# Substitutions in a minibinder against a SigE family sigma factor

The target was a SigE family RNA polymerase sigma factor from Kribbella.

Target sequence: MADWERAFRTLLATRGGALRSYAYLLTGDPTTAADLVQEALTRVFGRRRIGEDIDQLEAYVRRAMLNQYVDSRRRLKRWNATRHLLVDVPHHDDDRVAVADEVRRGLATLSPRQRACVVLRYYEDLTVAEIADELGCAEGTVKRHLADARAKLAVQLGITEESTQ

Starting binder: SIEEFGKKQEEKAKEILEKYSDNPEAEKDLEKLLEEFEARMEKLAESDSEDSDEELIEIVLDFLFYLAKILFSPP

The predicted pose of the binder on its target:
């Protein structure tokens, strides 16, 4: 009767954690990440999709999240400049959160497209060609974003060009 | 030094996973990650270009993001 509802619940039960982690790395904020996931799910499952397997549905949701993140970068950037005064969650003592926060803080120094490139390259293991396809830009543009992002991250992580000499 | 930085990251990773992993699969994944990280760092230290910051940041990013993937443990 409601095949899409069953697919929706299955996706959340089996892939929801991964989708939330991906959204968190893109947005840097749990509330914004939750909104991104919810809007992407609404977009994908608001169009009836019959016969598609869970891997295809997950891929559609990830692409929708990426597109929305890139498209909303101006609004999100302005909102983030104010939001850091309001958000203190999650604040955890455990080291798992500390590692995630180190990565998150480094990512916060990047432009939205630079950040998308880094997350897709290192977290999702996509090639430059695949990232270019996902973002709808030239491979040279992806390479430039990654080079600029790596330079910023090296400083943020304490790995400057002169730190080891 | 590159070697000191790599050791600090490895120790941090081990402490974190010991606290949050009762899972033999996560432990196996961590061992492979650390083994690969150590091998890449050793090869970098042996190269004539010991101050290749580009290669160092690649190794560190691969390590940190894979570690994050293990810690987030999707199903």
């Amino acid at each position: 009767m409601a095949d899409w509802e069953r697919a929706f619940r299955t996706l959340l039960a089996t892939r929801g954690g991964a989708l939330r982690s991906y959204a968190y790395l893109l947005t840097g904020d749990p509330t914004t990440a939750a909104d991104l996931v919810q809007e992407a799910l609404t977009r994908v499952f608001g169009r009836r999709r019959i016969g598609e397997d869970i891997d295809q549905l997950e891929a559609y949701v990830r692409r929708a999240m990426l597109n929305q993140y890139v498209d909303s970068r101006r609004r999100l950037k302005r909102w983030n400049a104010t939001r850091h005064l309001l958000v203190d969650v999650p604040h955890h003592d455990d080291d798992r959160v500390a590692v995630a926060d180190e990565v998150r803080r480094g990512l916060a120094t990047l432009s939205p497209r630079q950040r998308a490139c880094v997350v897709l390259r290192y977290y999702e293991d996509l090639t430059v060609a695949e990232i270019a396809d996902e973002l709808g830009c030239a491979e040279g543009t992806v390479k430039r974003h990654l080079a600029d992002a790596r330079a910023k991250l090296a400083v943020q992580l304490g790995i400057t060009e002169e730190s080891t000499q | 030094s590159i070697e000191e930085f790599g050791k600090k990251q490895e120790e941090k990773a081990k402490e974190i996973l010991e606290k949050y992993s009762d899972n033999p699969e996560a432990e196996k994944d961590l061992e492979k990650l650390l083994e690969e990280f150590e091998a890449r760092m050793e090869k970098l230290a042996e190269s004539d270009s010991e101050d290749s910051d580009e290669e160092l940041i690649e190794i560190v990013l691969d390590f940190l993001f894979y570690l994050a993937k293990i810690l987030f443990s999707p199903p």

All structures and outcomes here were computed predictions, not laboratory measurements.

## F5A and I57S

The binder's F5, in helix 1, rested against target I159, while I57, in helix 3, lay against target R150, A154 and I159. For F5A with I57S, binding was expected to fall. A5 made no stable contact and S57 only grazed A154 and I159, although binder E54 gained a salt bridge to R150. Lost nonpolar packing was the likely cost, and both substitutions were dropped.

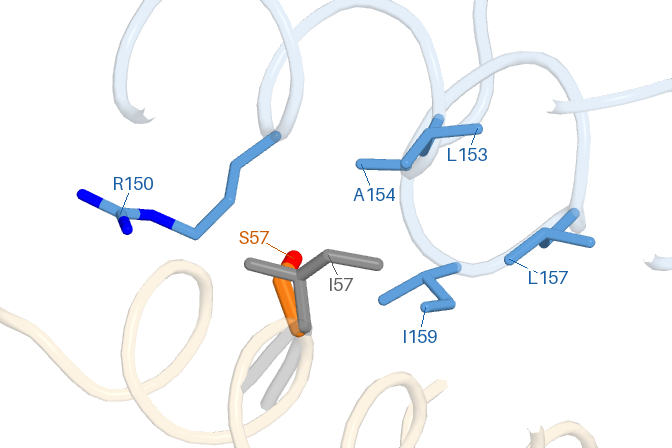
I57S near target R150, A154 and I159, with the old side chain gray, the new one orange and target residues blue. In every panel, a dashed line is a polar contact in that particular model; the text counts only contacts that most of the models share.

## K69Y

In binder helix 3, K69 leaned on target Y123 and hydrogen-bonded to its backbone. As a result of K69Y, predicted affinity decreased. Tyrosine kept the packing but lost the hydrogen bond, suggesting that lysine's amino group mattered. K69 stayed.

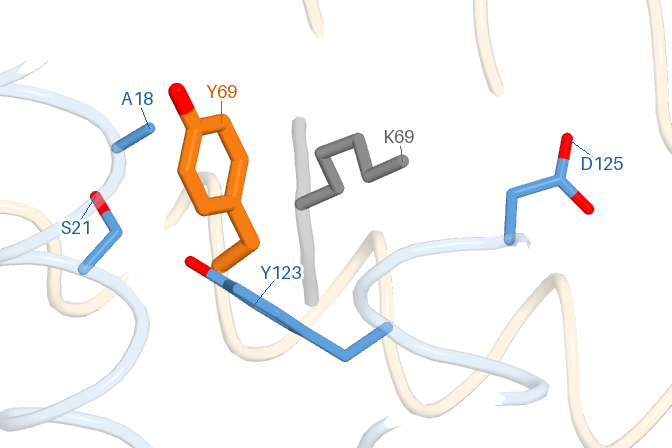
K69Y beside target Y123 and D125.

## E58K and L71F

Binder E58, in helix 3, formed a salt bridge with target R150 and both touched and hydrogen-bonded to target Y122. Farther along, L71 met target V99. Judged against the starting design, the E58K and L71F variant's modelled hold was far looser. It could not be placed reliably on the target, so no contacts explained the loss. Repulsion between lysine and R150 was plausible, but L71F may have contributed. Neither was kept.

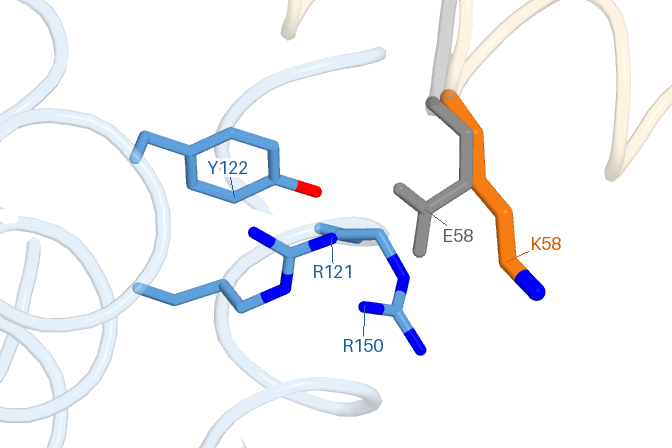
E58K with target R121, Y122 and R150.

## D53A and I57L

Early in binder helix 3, D53 touched target T160, a turn away from I57 and its contacts with target R150, A154 and I159. For D53A with I57L, binding was expected to rise.

A53 reached target E161 as well as T160, and L57 kept isoleucine's partners. Binder S52 and L56 gained contact with target T164, and E54 formed a salt bridge to R150, which binder L61 no longer touched. Removing a negative charge near E161 may have helped, as may leucine's different shape. The pair was carried forward.

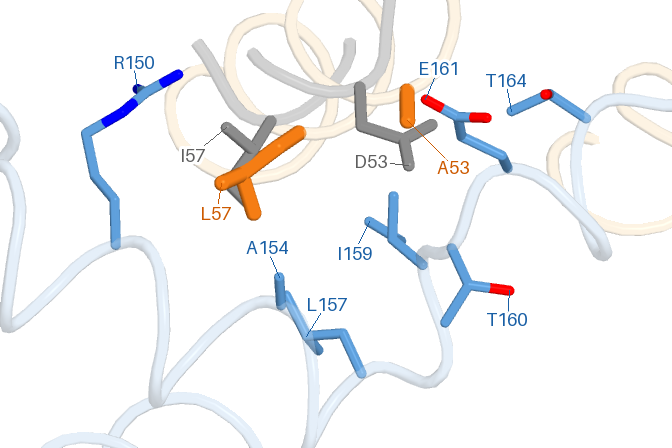
I57L and D53A among target R150, A154, I159, T160 and E161.

## A68V

The small A68, in binder helix 3, only brushed target Y123. With A68V, predicted affinity increased. Valine settled against target L25 and V103, and binder I2 gained a backbone-to-backbone hydrogen bond with target S163. The added methyl groups probably filled a hydrophobic gap that alanine had left open. V68 joined A53 and L57 in the best design so far.

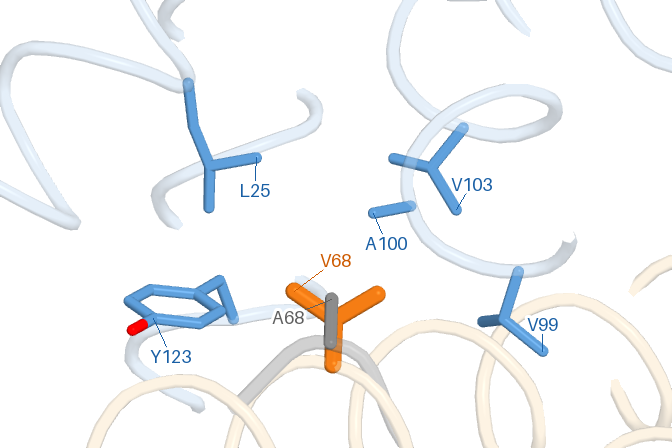
A68V among target L25, V99, V103 and Y123.

## E58H

Binder E58 now formed salt bridges with both target R121 and R150, while still engaging Y122. Compared with the best design so far, the E58H variant's predicted grip was much looser. Histidine preserved the hydrogen bond and packing with Y122 but lost the salt bridges. This pointed to negative charge as the main contribution of glutamate, which was retained.

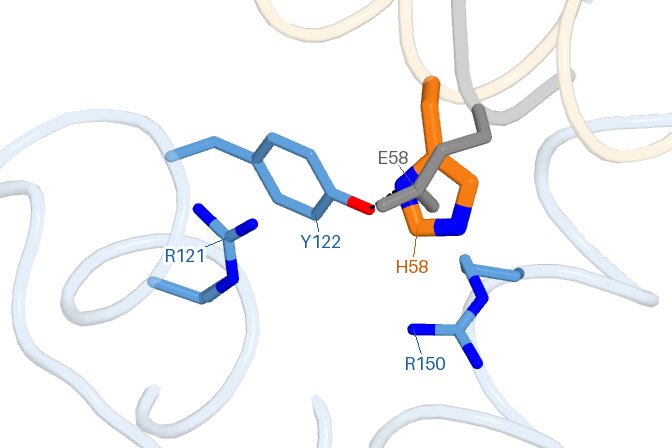
E58H facing target R121, Y122 and R150.

## F5T

In binder helix 1, F5 still lay against target I159. For F5T, binding was expected to hold about level. Threonine instead touched target T164 and hydrogen-bonded to the backbone of S163. Nearby hydrogen bonds rearranged, and binder S52 and L56 lost touch with T164. New polar contacts seemed to offset the lost packing, and without a clear gain, F5 stayed.

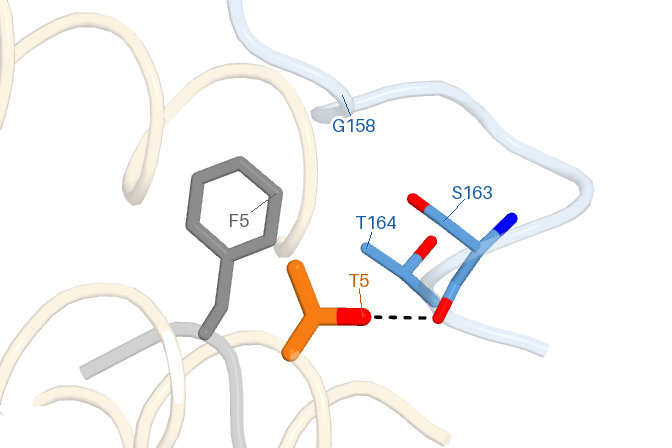
F5T near target G158, S163 and T164, with the old binder overlaid on the new pose.

## I2Q and F65L

Binder I2, at the start of helix 1, touched target T164 and shared a backbone hydrogen bond with S163. F65, in helix 3, nestled among target V103, L107, V118, Y122 and Y123. As a result of I2Q and F65L, computed affinity decreased sharply.

Q2 preserved isoleucine's contacts, whereas L65 no longer reached L107 or V118. An underfilled hydrophobic pocket was the likelier cause, though neither substitution was tested alone. Both were discarded.

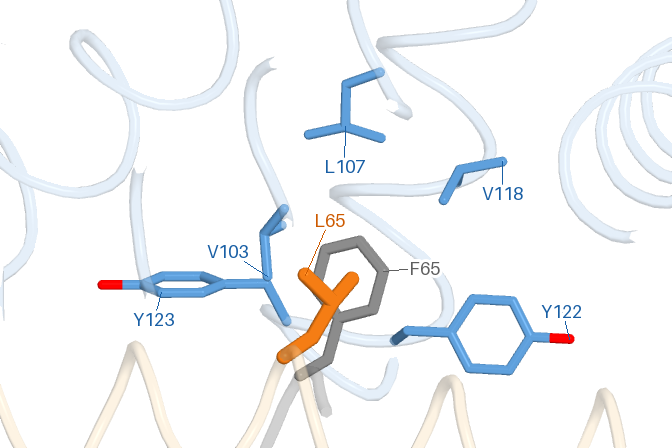
F65L surrounded by target V103, L107, V118, Y122 and Y123.

## E58K and F72V

Binder F72, late in helix 3, spread across target S21, Y24, L25, D94, A100 and Y123, while E58 paired with the target's arginines. Against the best design so far, the E58K and F72V variant's modelled hold was far looser. K58 merely lay against target R150, and V72 only skimmed S21, A100 and Y123. Both the reversed charge and the missing ring could have hurt, and the variant was set aside.

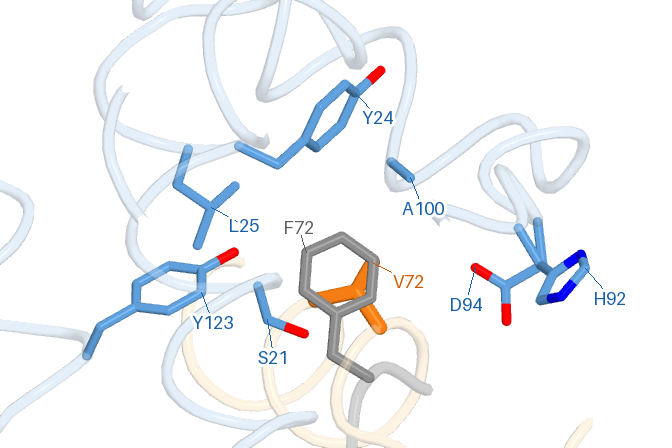
F72V near target S21, Y24, L25, D94, A100 and Y123.

## E15H and L57V

In binder helix 1, E15 made glancing contact with target A98, and in helix 3, L57 covered target R150, A154 and I159. For E15H with L57V, binding was expected to fall steeply. H15 gained a hydrogen bond to target D95, but V57 kept only R150. Valine was probably too short to span this patch, although a cost from histidine could not be excluded. Neither was adopted.

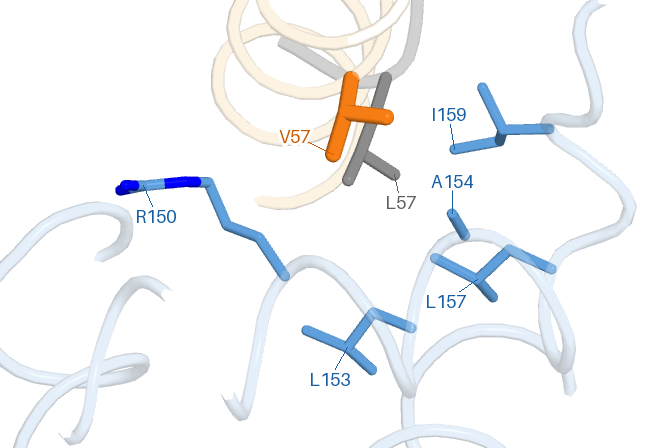
L57V beside target R150, A154 and I159.

## D62W

Binder D62, midway along helix 3, by now scarcely met target Y122. With D62W, predicted affinity decreased. Tryptophan made no closer contact despite its size, and other contacts disappeared, including that of binder V68 with target L25. The ring may have shifted the helix without finding a pocket of its own. D62 remained.

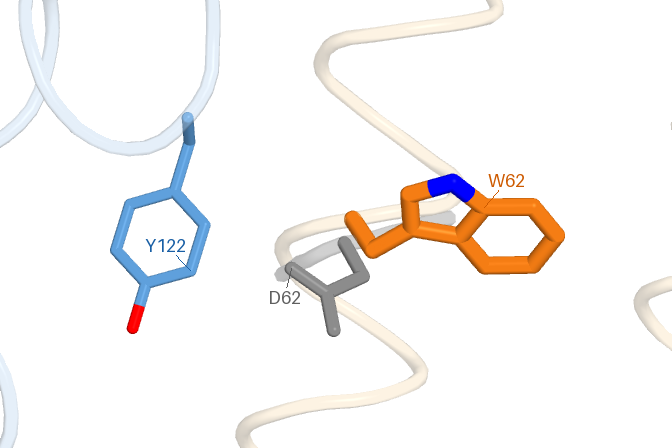
D62W next to target Y122.

## I2E

Binder I2 lay by the target's C-terminal end, against T164 and bonded to the backbone of S163. Judged against the best design so far, the I2E variant's predicted hold was much looser. E2 had no lasting contact, and binder S52 and L56 also came away from T164. Since neutral glutamine had preserved the local contacts, the negative charge was a plausible culprit. I2 was kept.

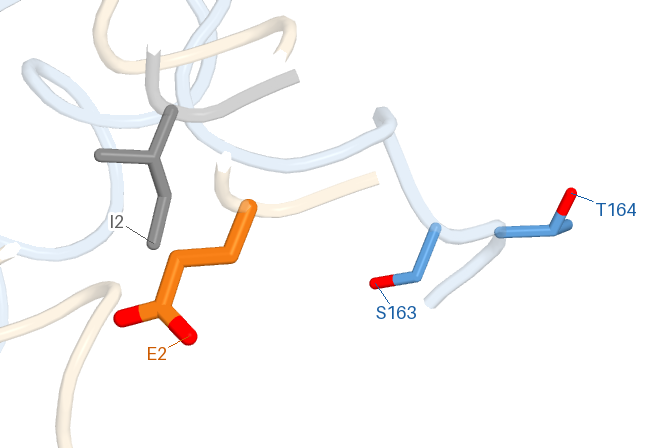
I2E with target S163 and T164.

## L64T and S73V

Binder L64, in helix 3, pressed against target L157, while S73, in the following loop, grazed target A18. For L64T with S73V, binding was expected to fall. T64 lost L157 and only brushed target V103, and V73 found no consistent partner. A smaller, more polar residue at 64 likely suited these hydrophobic neighbours poorly, though its effect was not isolated. The pair was dropped.

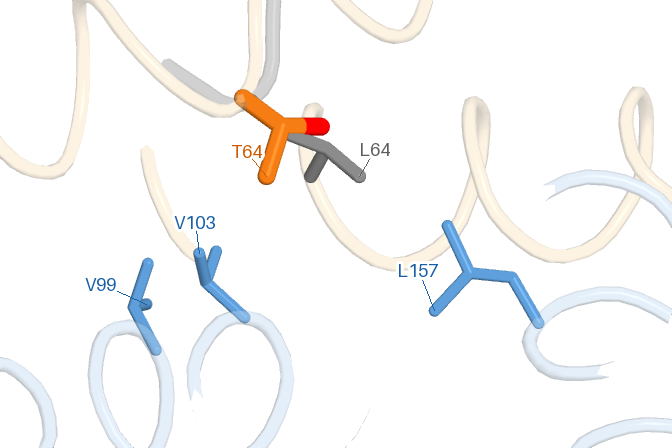
L64T among target V99, V103 and L157.

## K69Y with A53, L57 and V68 in place

Binder K69 now had a salt bridge to target D125, besides its packing and hydrogen bond with Y123. As a result of K69Y, computed affinity again decreased. Only the Y123 packing survived at this position, and binder F72 lost target Y24 and L25. The same outcome in two backgrounds supported a role for lysine's polar contacts, and K69 stayed.

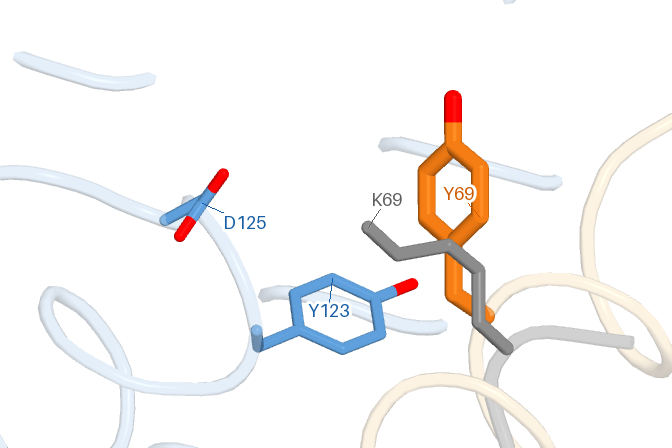
K69Y alongside target Y123 and D125.

## E58R and F72Y

Binder E58 bridged target R121 and R150, and F72 occupied the broad patch around target L25. Relative to the best design so far, the E58R and F72Y variant's modelled grip was far looser. R58 put a positive charge close to R150, while Y72 contacted only target S21 and V97. Repulsion fitted the other results at 58, and the added hydroxyl may also have displaced the ring at 72. Neither was retained.

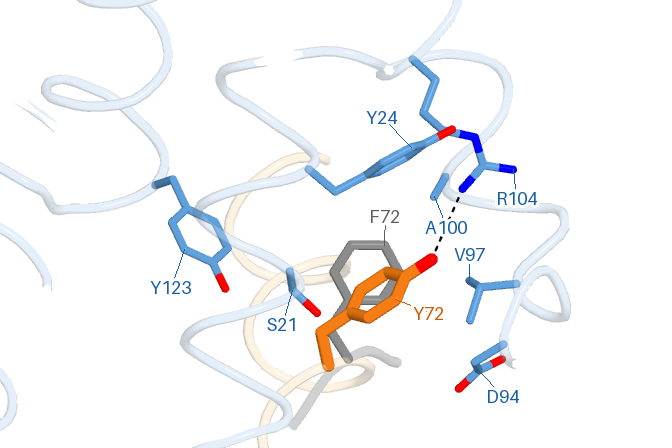
F72Y near target S21, Y24, D94 and V97.

## K12L and L67Q

Binder K12, in helix 1, touched target V99 and formed a salt bridge with E102. L67, in helix 3, also touched V99. For K12L with L67Q, binding was expected to rise.

L12 gave up the salt bridge and moved onto target A98, while Q67 kept V99. Binder E15 gained packing against target V97 and a hydrogen bond to the backbone of A98. A closer fit of helix 1 may have outweighed the lost charge pair, but the gain could not be assigned to either substitution. Both were kept.

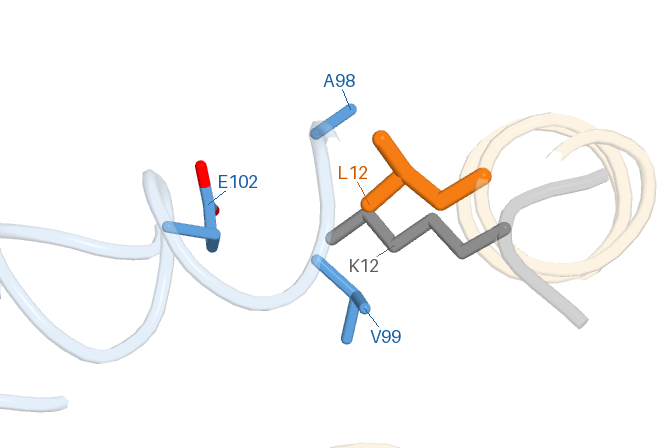
K12L beside target A98, V99 and E102.

## The final design

The best design overall carried K12L, D53A, I57L, L67Q and A68V. It was predicted to bind far better than the starting design, with a confidently modelled interface.

Final binder: SIEEFGKKQEELAKEILEKYSDNPEAEKDLEKLLEEFEARMEKLAESDSEDSAEELLEIVLDFLFYQVKILFSPP

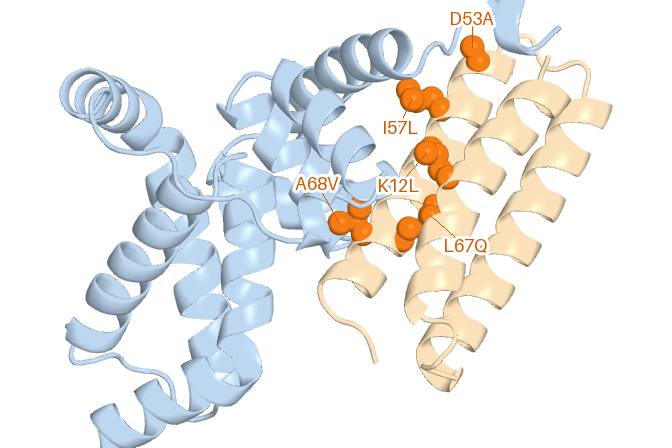
The final complex, with the target pale blue, the binder pale orange and the substituted side chains as orange spheres.

## What this target wants from a binder

The predictions favored a hydrophobic face on binder helix 3: leucines at 57, 61 and 64 along the target stretch from R150 to I159, phenylalanine at 65 reaching L107 and V118, valine at 68 against L25 and V103, and phenylalanine at 72 by Y24 and L25. Valine at 68 had the most direct support. The evidence at 57, 64, 65 and 72 came from paired substitutions, and at 61 from contacts alone.

Beside that face, they favored complementary charges: glutamate at binder position 58 for target R121 and R150, and lysine at 69 for target Y123 and D125. Alanine at 53 was favored together with L57, and leucine at 12 together with Q67. At the start of helix 1, isoleucine suited position 2, while position 5 accepted phenylalanine or threonine.

The predictions argued against losing the negative charge at 58, adding one at 2, or placing tryptophan at 62 or tyrosine at 69. Variants with smaller side chains at 57, 64, 65 or 72, or tyrosine at 72, also lost predicted affinity. Extra bulk appeared useful where it met a nonpolar surface, as it did at 68.